The target was a bacterial protein of the MGMT family, a group named after the DNA repair protein O6-methylguanine-DNA methyltransferase. The site lay across its helices and adjoining loops, and the binder was a nanobody (VHH).

Target sequence: MSEKIAKKRPSKIAERGLSAKRGSPPESDSLYKRIYATVKKIPRGKVASYGQVARVAGLERHARMVGYALHALNEEDVERVPWQRVINAQGYISIRSNPMAAKIQRKLLEHEGIEFDHRDKVDFKKFGWKK

Starting nanobody sequence: EVQLVESGGGVVQPGGSLRLSCAASGFPVSSYAMSWVRQAPGKGPEWVSSIYTDPSLTMYADSVKGRFTISRDNSKNTLYLQMNSLRPEDTALYYCAKDLSPGREFVRSSQGTLVTVSS

A model of the two together, with the target as the first chain:
């Protein structure tokens, strides 16, 4: 009776599809790993759109999942997954809710040799990933 | 537990120099991207500089490039910011941050160290 108190209280609501499964990644974590693997394929000095990453990852109807996966990068993966190489389809850095991350993204891309025009846009013809 | 303790701030005249330190505990600074962030009075936080697990990869905001140098000493588990040619607009609370996750806002987890540049 006493041991079920702790299990019953914390598990009842969290298990309604929002908690990670024990011992294996949740379905969203598994899909995130596919997205991260795809982003790792983008070469240094190239960029891809969110939709392109989704398509290459086999998730073409779920471009928003790419944004969610990059948002969920933890501290151990953030240097191993080149998240900076993903921009919107119009050629803009799109993480506007985090202006510090947007500035860092631009600097990382410039370090890779990517150029931004006078409107802060990247030319996909020149820098787009050809996948 | 993860802790970051900044020091080295103070009052300095324009053109002067300061070296800030960030002593880390609970994790090795060599294993994570580390950043300096500053917050001027009445303004939001501003990214200043980052150093990566490959320490040859360093990044600077345009406003400080050429004047500030980020570095670390792994044996002391300490991050540094050498600030030269200081200007009044560098006046701010400076703090270090672990982890630069792109989708997350910076949340200050330390007290920081105050730098005041004034005559």
């Amino acid at each position: 009776m006493s041991e079920k108190i702790a299990k019953k209280r914390p598990s009842k609501i969290a298990e309604r599809g929002l908690s990670a499964k024990r011992g294996s990644p949740p379905e969203s974590d598994s899909l995130y790993k596919r997205i991260y693997a795809t982003v790792k394929k983008i070469p240094r000095g190239k960029v891809a759109s969110y939709g392109q990453v989704a398509r290459v990852a086999g998730l073409e109807r779920h471009a928003r999942m790419v944004g969610y996966a990059l948002h969920a990068l933890n501290e151990e993966d953030v240097e191993r997954v080149p998240w900076q190489r993903v921009i919107n389809a119009q050629g803009y850095i799109s993480i506007r809710s985090n202006p510090m991350a947007a500035k860092i993204q631009r600097k990382l891309l410039e370090h890779e040799g990517i150029e931004f025009d006078h409107r802060d846009k990247v030319d996909f013809k020149k820098f787009g990933w050809k996948k | 537990e993860v802790q970051l303790v900044e020091s080295g701030g103070g009052v300095v005249q324009p053109g002067g120099s300061l070296r800030l330190s960030c002593a880390a505990s609970g994790f090795p600074v060599s294993s994570y991207a580390m950043s300096w962030v500053r917050q001027a009075p009445g303004k939001g936080p501003e990214w200043v500089s980052s150093i990566y697990t490959d320490p040859s990869l360093t990044m600077y905001a345009d406003s400080v490039k050429g004047r500030f140098t980020i570095s670390r000493d792994n044996s002391k588990n300490t991050l540094y910011l050498q600030m030269n040619s200081l200007r009044p607009e560098d006046t701010a609370l400076y703090y270090c941050a672990k982890d630069l996750s792109p989708g997350r806002e910076f949340v200050r987890s330390s007290q920081g160290t105050l730098v005041t540049v004034s005559s």

Residues were numbered sequentially along each chain, not by an antibody scheme. The site included the target's acidic Glu75 and Glu79, its nonpolar Val78, Trp83, Met100, Ala101, Ile104 and Leu108, and its polar or basic His71, Asn98, Lys107 and His111. Every structure and every effect on binding described here was predicted by computation rather than measured. Each round made substitutions in the current lead, the best design up to that point, and was judged against it.

Round 1 combined A33I in CDR1 with L100F in CDR3, and the result was expected to be a stronger binder than the starting design. Leu100 had touched only the target's Ile104, whereas Phe100 also reached Val78, Trp83 and Ala101, suggesting that the larger ring filled this nonpolar patch better. Ile33 still lay against target Glu79 but lacked the backbone hydrogen bond made by alanine, and the binder's Tyr32 and Lys98 lost their contacts with target Glu75. The substitutions were not tested apart, and both were carried forward.

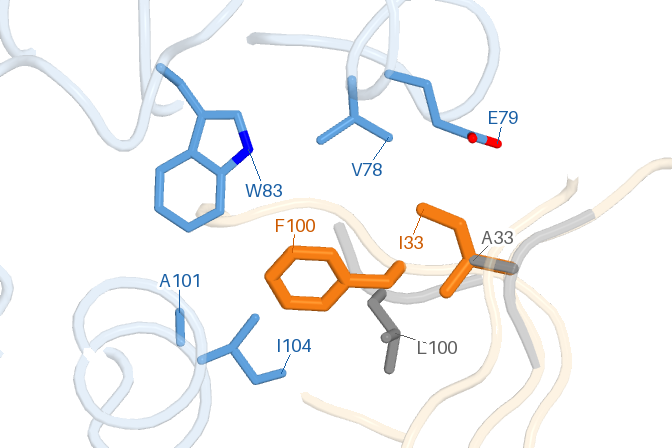
L100F and A33I beside target Val78, Glu79, Trp83, Ala101 and Ile104, with the old binder laid onto the new pose, old side chains in gray, new ones in orange and target residues in blue. These views use one predicted model apiece and draw its polar contacts as dashes; some don't hold up in repeat predictions, and the text doesn't count them.

In round 2, R104K in CDR3 left predicted binding about the same. Lysine preserved the positive charge and the salt bridge to target Glu75, although the pose shifted and the backbone hydrogen bond to target Asn98 disappeared. The current lead kept Arg104.

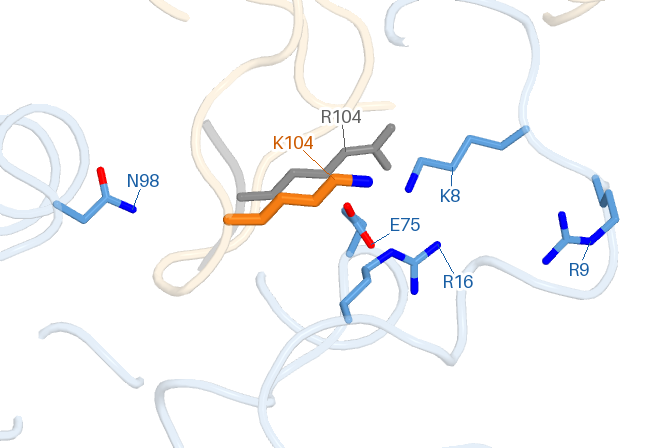
R104K with target Lys8, Arg9, Arg16, Glu75 and Asn98.

Y52R in CDR2 and D99F in CDR3, paired in round 3, gave a design expected to be a weaker binder. Arg52 retained tyrosine's packing against target Glu79 and Leu108 and added a salt bridge to Glu79. Asp99 had sat beside the like-charged target Glu75, but Phe99 occupied the nonpolar patch instead, while the binder's Phe100 left Val78 and Trp83 for Glu75. Binder Leu57 also lost target His111. The neighbouring rings may have competed for the same surface, and neither substitution was kept.

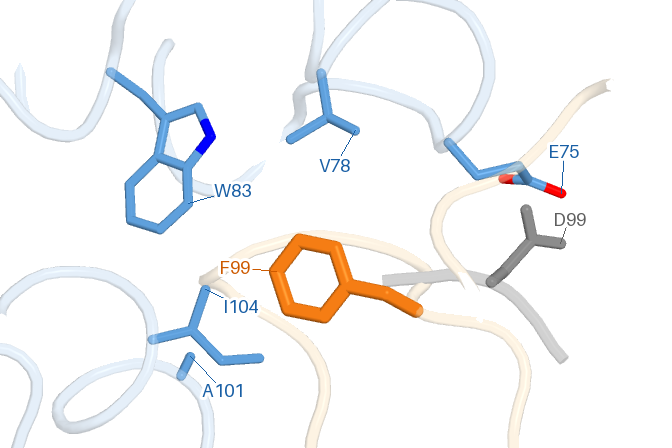
D99F with target Glu75, Val78, Trp83, Ala101 and Ile104.

Round 4 introduced L57I in CDR2 together with F100A, and a far weaker binder was expected. In the current lead, Leu57 rested on target His111 and Phe100 covered the patch around target Trp83. The variant could not be placed reliably, so its contacts were unknown. Reducing the ring to a methyl group was a plausible cause, though L57I could have contributed, and the pair was discarded.

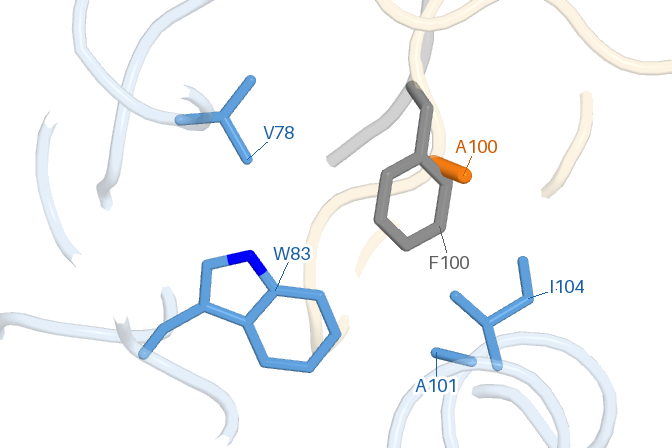
F100A with target Val78, Trp83, Ala101 and Ile104.

With Y52N alone, the design of round 5 was expected to be a much weaker binder. Asn52 formed a hydrogen bond to target Glu79 but gave up tyrosine's packing on Glu79 and Leu108. The pose moved and CDR3 rearranged its contacts: binder Ser101 gained hydrogen bonds to target Leu73 and Asn98, while binder Pro102 lost its bond to Asn98. A small polar group apparently could not replace the broad surface of a ring, and Tyr52 stayed.

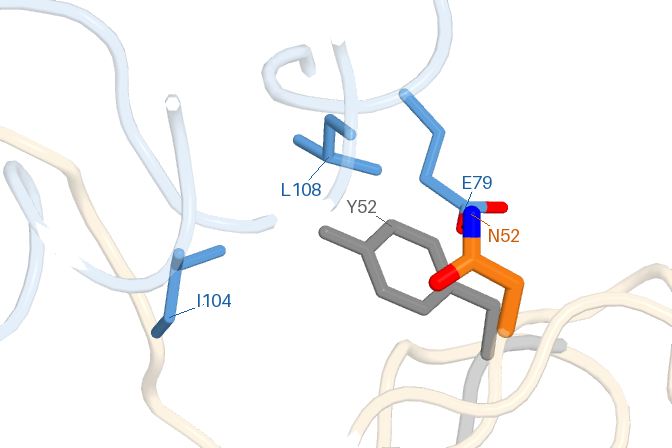
Y52N with target Glu79, Ile104 and Leu108.

Round 6 tested I33F, which was expected to make a weaker binder. Where Ile33 had lain against target Glu79, Phe33 met target Ile104 in an altered pose. The ring was perhaps too bulky for the original arrangement, and isoleucine was retained.

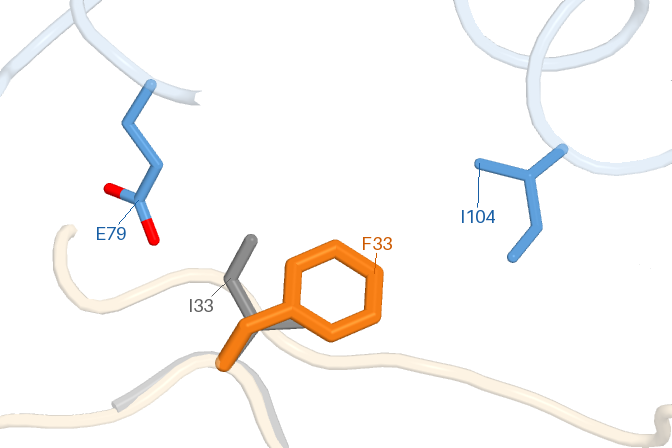
I33F with target Glu79 and Ile104, the old binder laid onto the new pose.

The CDR3 substitutions G103Y and E105A followed in round 7 and produced what was expected to be a far weaker binder. Gly103 had only grazed target His71 and Asn98, whereas Tyr103 packed against target Leu70, His71 and Ile95 and made a backbone hydrogen bond to Ser97. Binder position 105 remained marginal to the interface. The added contacts came with a shifted pose, possibly because the loop relied on glycine's small size or flexibility, although the lost charge at 105 could also have mattered. Both were dropped.

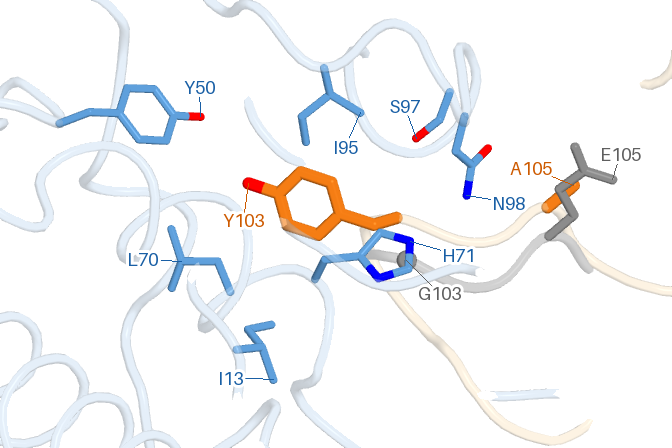
G103Y and E105A with target residues including Leu70, His71, Ile95, Ser97 and Asn98.

Round 8 made S50T, Y52N and L57V in and around CDR2, and the expectation was of a much weaker binder. Ser50 had scarcely reached target Ile104, while Tyr52 and Leu57 had together covered target Glu79, Leu108 and His111. No dependable pose emerged for comparison. Given round 5, Y52N might have been enough to explain the decline, and the current lead stood.

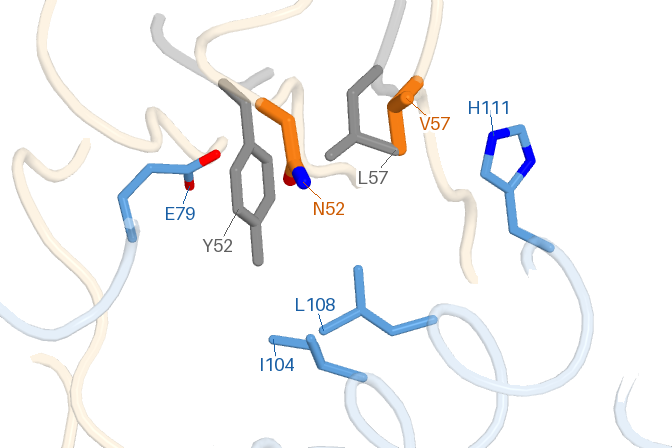
Y52N and L57V with target Glu79, Ile104, Leu108 and His111.

The design of round 9, carrying L57P, F100Y and P102R, was expected to be a far weaker binder and was set aside. Its position on the target was too uncertain to read contacts from. All the replaced residues had been engaged, including Pro102, which lay on target Trp83 and made a backbone hydrogen bond to Asn98. Adding or removing a proline could have reshaped either loop, and tyrosine's hydroxyl may have suited the nonpolar patch poorly, but these effects could not be separated.

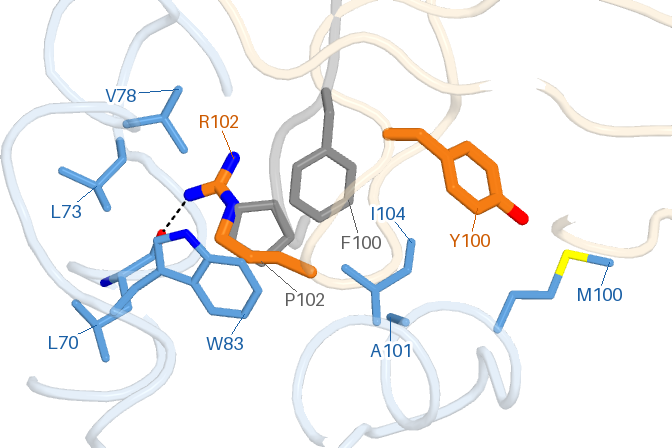
P102R and F100Y with target residues including Leu73, Val78, Trp83, Ala101 and Ile104.

In round 10, M59V, just after CDR2, yielded a design expected to be a stronger binder. Methionine had touched target Lys107, Leu108 and His111, and valine kept only Lys107 and Leu108. Elsewhere, the close approach of like charges between binder Asp99 and target Glu75 eased. A short, branched side chain may have suited this strand better, though the contacts offered no firm explanation. This design became the current lead.

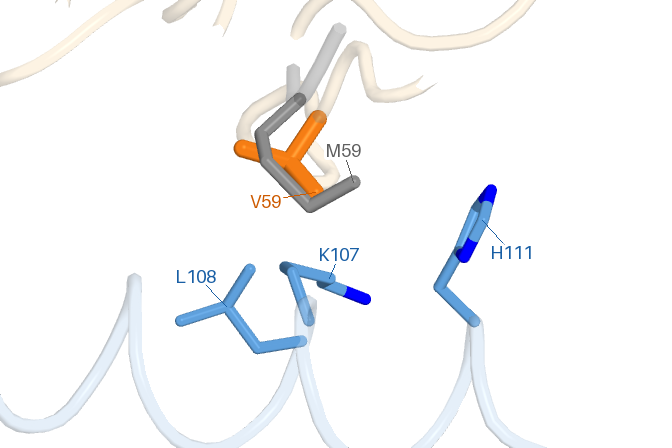
M59V with target Lys107, Leu108 and His111.

Round 11 brought together Y52F, T58I and S101T, and a stronger binder was expected. Phe52 packed against target Glu79 and Leu108 as tyrosine had, which suggested that the hydroxyl was dispensable. Thr101 kept serine's contact with target Glu75 and extended to Asn74. Thr58 had brushed target His111, whereas Ile58 made no consistent contact, and the charge of binder Asp99 again lay close to Glu75. No single substitution could be credited, and all three passed into the current lead.

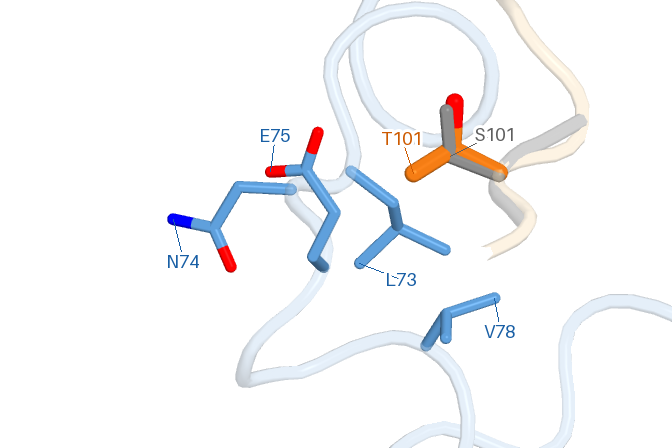
S101T with target Leu73, Asn74, Glu75 and Val78.

After F52K and G103H in round 12, the nanobody was expected to be a much weaker binder. Lys52 hardly reached target Glu79 and Leu108, despite a charge complementary to the glutamate. His103 leaned on target His71 but lacked the backbone hydrogen bond that Gly103 made to it in the current lead. Binder Ile33 also lost target Glu79, and binder Phe106 lost target Ile104. The result fitted a need for a ring at 52, for glycine at 103, or both, and neither change was adopted.

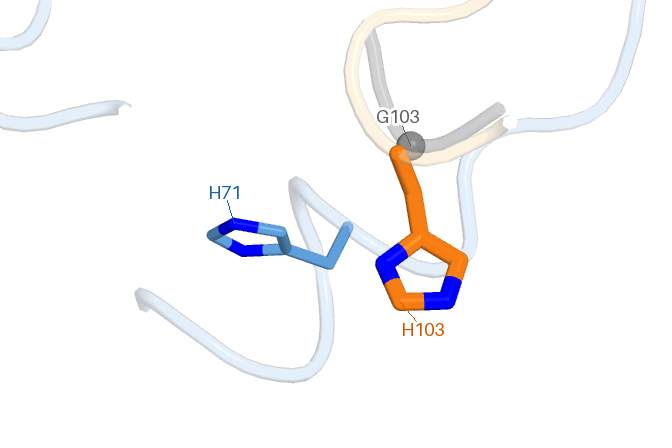
G103H with target His71.

Round 13 placed S56E in CDR2, and the variant was expected to be neither a stronger nor a weaker binder. Serine and glutamate alike only skimmed target His111, so the new charge probably had little to interact with. Ser56 remained.

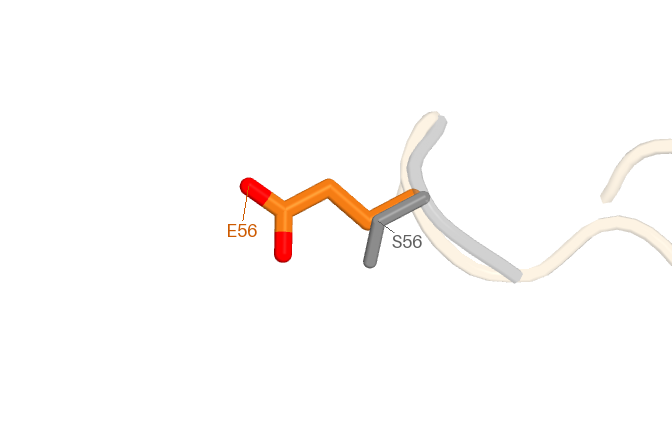
S56E, with no target residue close enough to be drawn.

R104S, in round 14, left expected binding essentially unchanged. Serine gave up the salt bridge to target Glu75 while keeping the backbone hydrogen bond to Asn98. Together with round 2, this implied that the arginine side chain contributed little overall, though it stayed in the current lead.

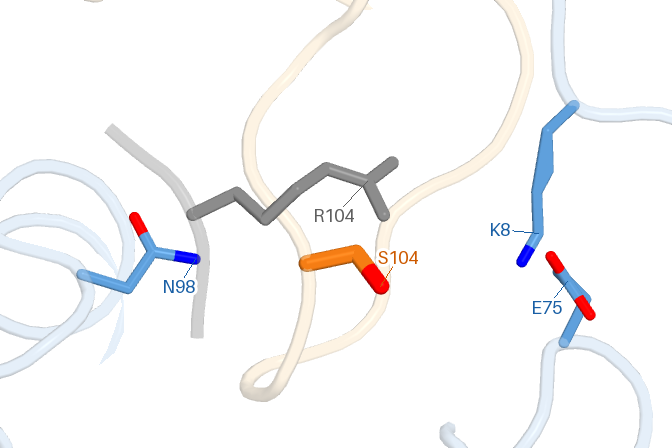
R104S with target Lys8, Glu75 and Asn98.

Round 15 combined L57V, D99T and F100R, giving a design expected to be a far weaker binder. The shorter Val57 nearly lost leucine's contacts with target Leu108 and His111. Thr99 removed the like charge beside target Glu75 but had no lasting contact of its own, and Arg100 lay against Glu75 instead of the nonpolar patch. Binder Lys98 gained a salt bridge to Glu75 as binder Thr101 lost contact with it. Better charge pairing seemingly could not offset the lost nonpolar packing, and the variant was rejected.

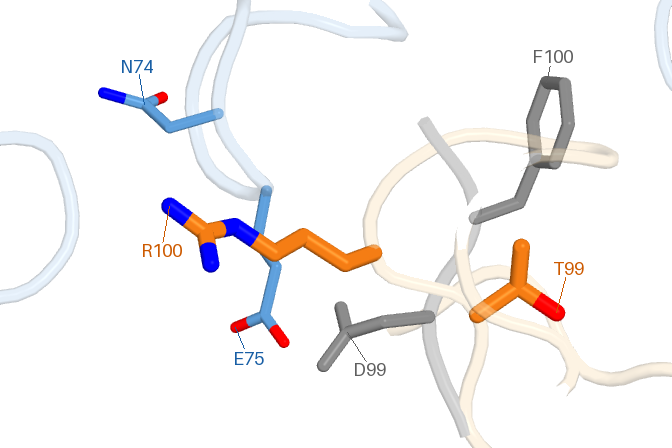
F100R and D99T with target Asn74 and Glu75, the old binder laid onto the new pose.

The best design overall was therefore that of round 11, carrying A33I, Y52F, T58I, M59V, L100F and S101T. It was expected to be a far stronger binder than the starting nanobody, and its interface was predicted with confidence.

Final nanobody sequence: EVQLVESGGGVVQPGGSLRLSCAASGFPVSSYIMSWVRQAPGKGPEWVSSIFTDPSLIVYADSVKGRFTISRDNSKNTLYLQMNSLRPEDTALYYCAKDFTPGREFVRSSQGTLVTVSS

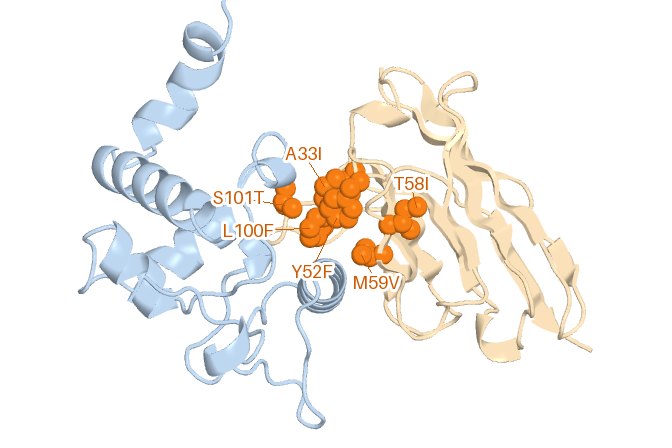
The final complex, with the target in pale blue, the binder in pale orange and side chains that differ from the start as orange spheres.

Taken together, the predictions favored a binder that covered the target's nonpolar surfaces with well-fitted side chains. Phenylalanine at binder position 100 spanned target Val78, Trp83, Ala101 and Ile104, an aromatic ring at 52 lay across target Glu79 and Leu108, and leucine at 57 met target Leu108 and His111. Positions 57 and 100 were never varied alone, so their preferences were inferred. Isoleucine was preferred to phenylalanine at 33, and valine to methionine at 59. The binder's Pro102 and Gly103 supplied backbone hydrogen bonds to target Asn98 and His71, while positions 56 and 104 tolerated the changes tried. Other contacts were retained but untested: binder Pro45, Trp47 and Phe106 around target Met100, binder Thr53 with target Glu79, and binder Asp62 with target Lys107.

The predictions disfavored designs with a polar or charged replacement for the ring at 52, with alanine, tyrosine or arginine at 100, with a competing ring at 99, or with a bulky residue at 103, although most of these were seen only in combination. They generally favored preserving the aromatic packing over trading it for a new hydrogen bond or salt bridge.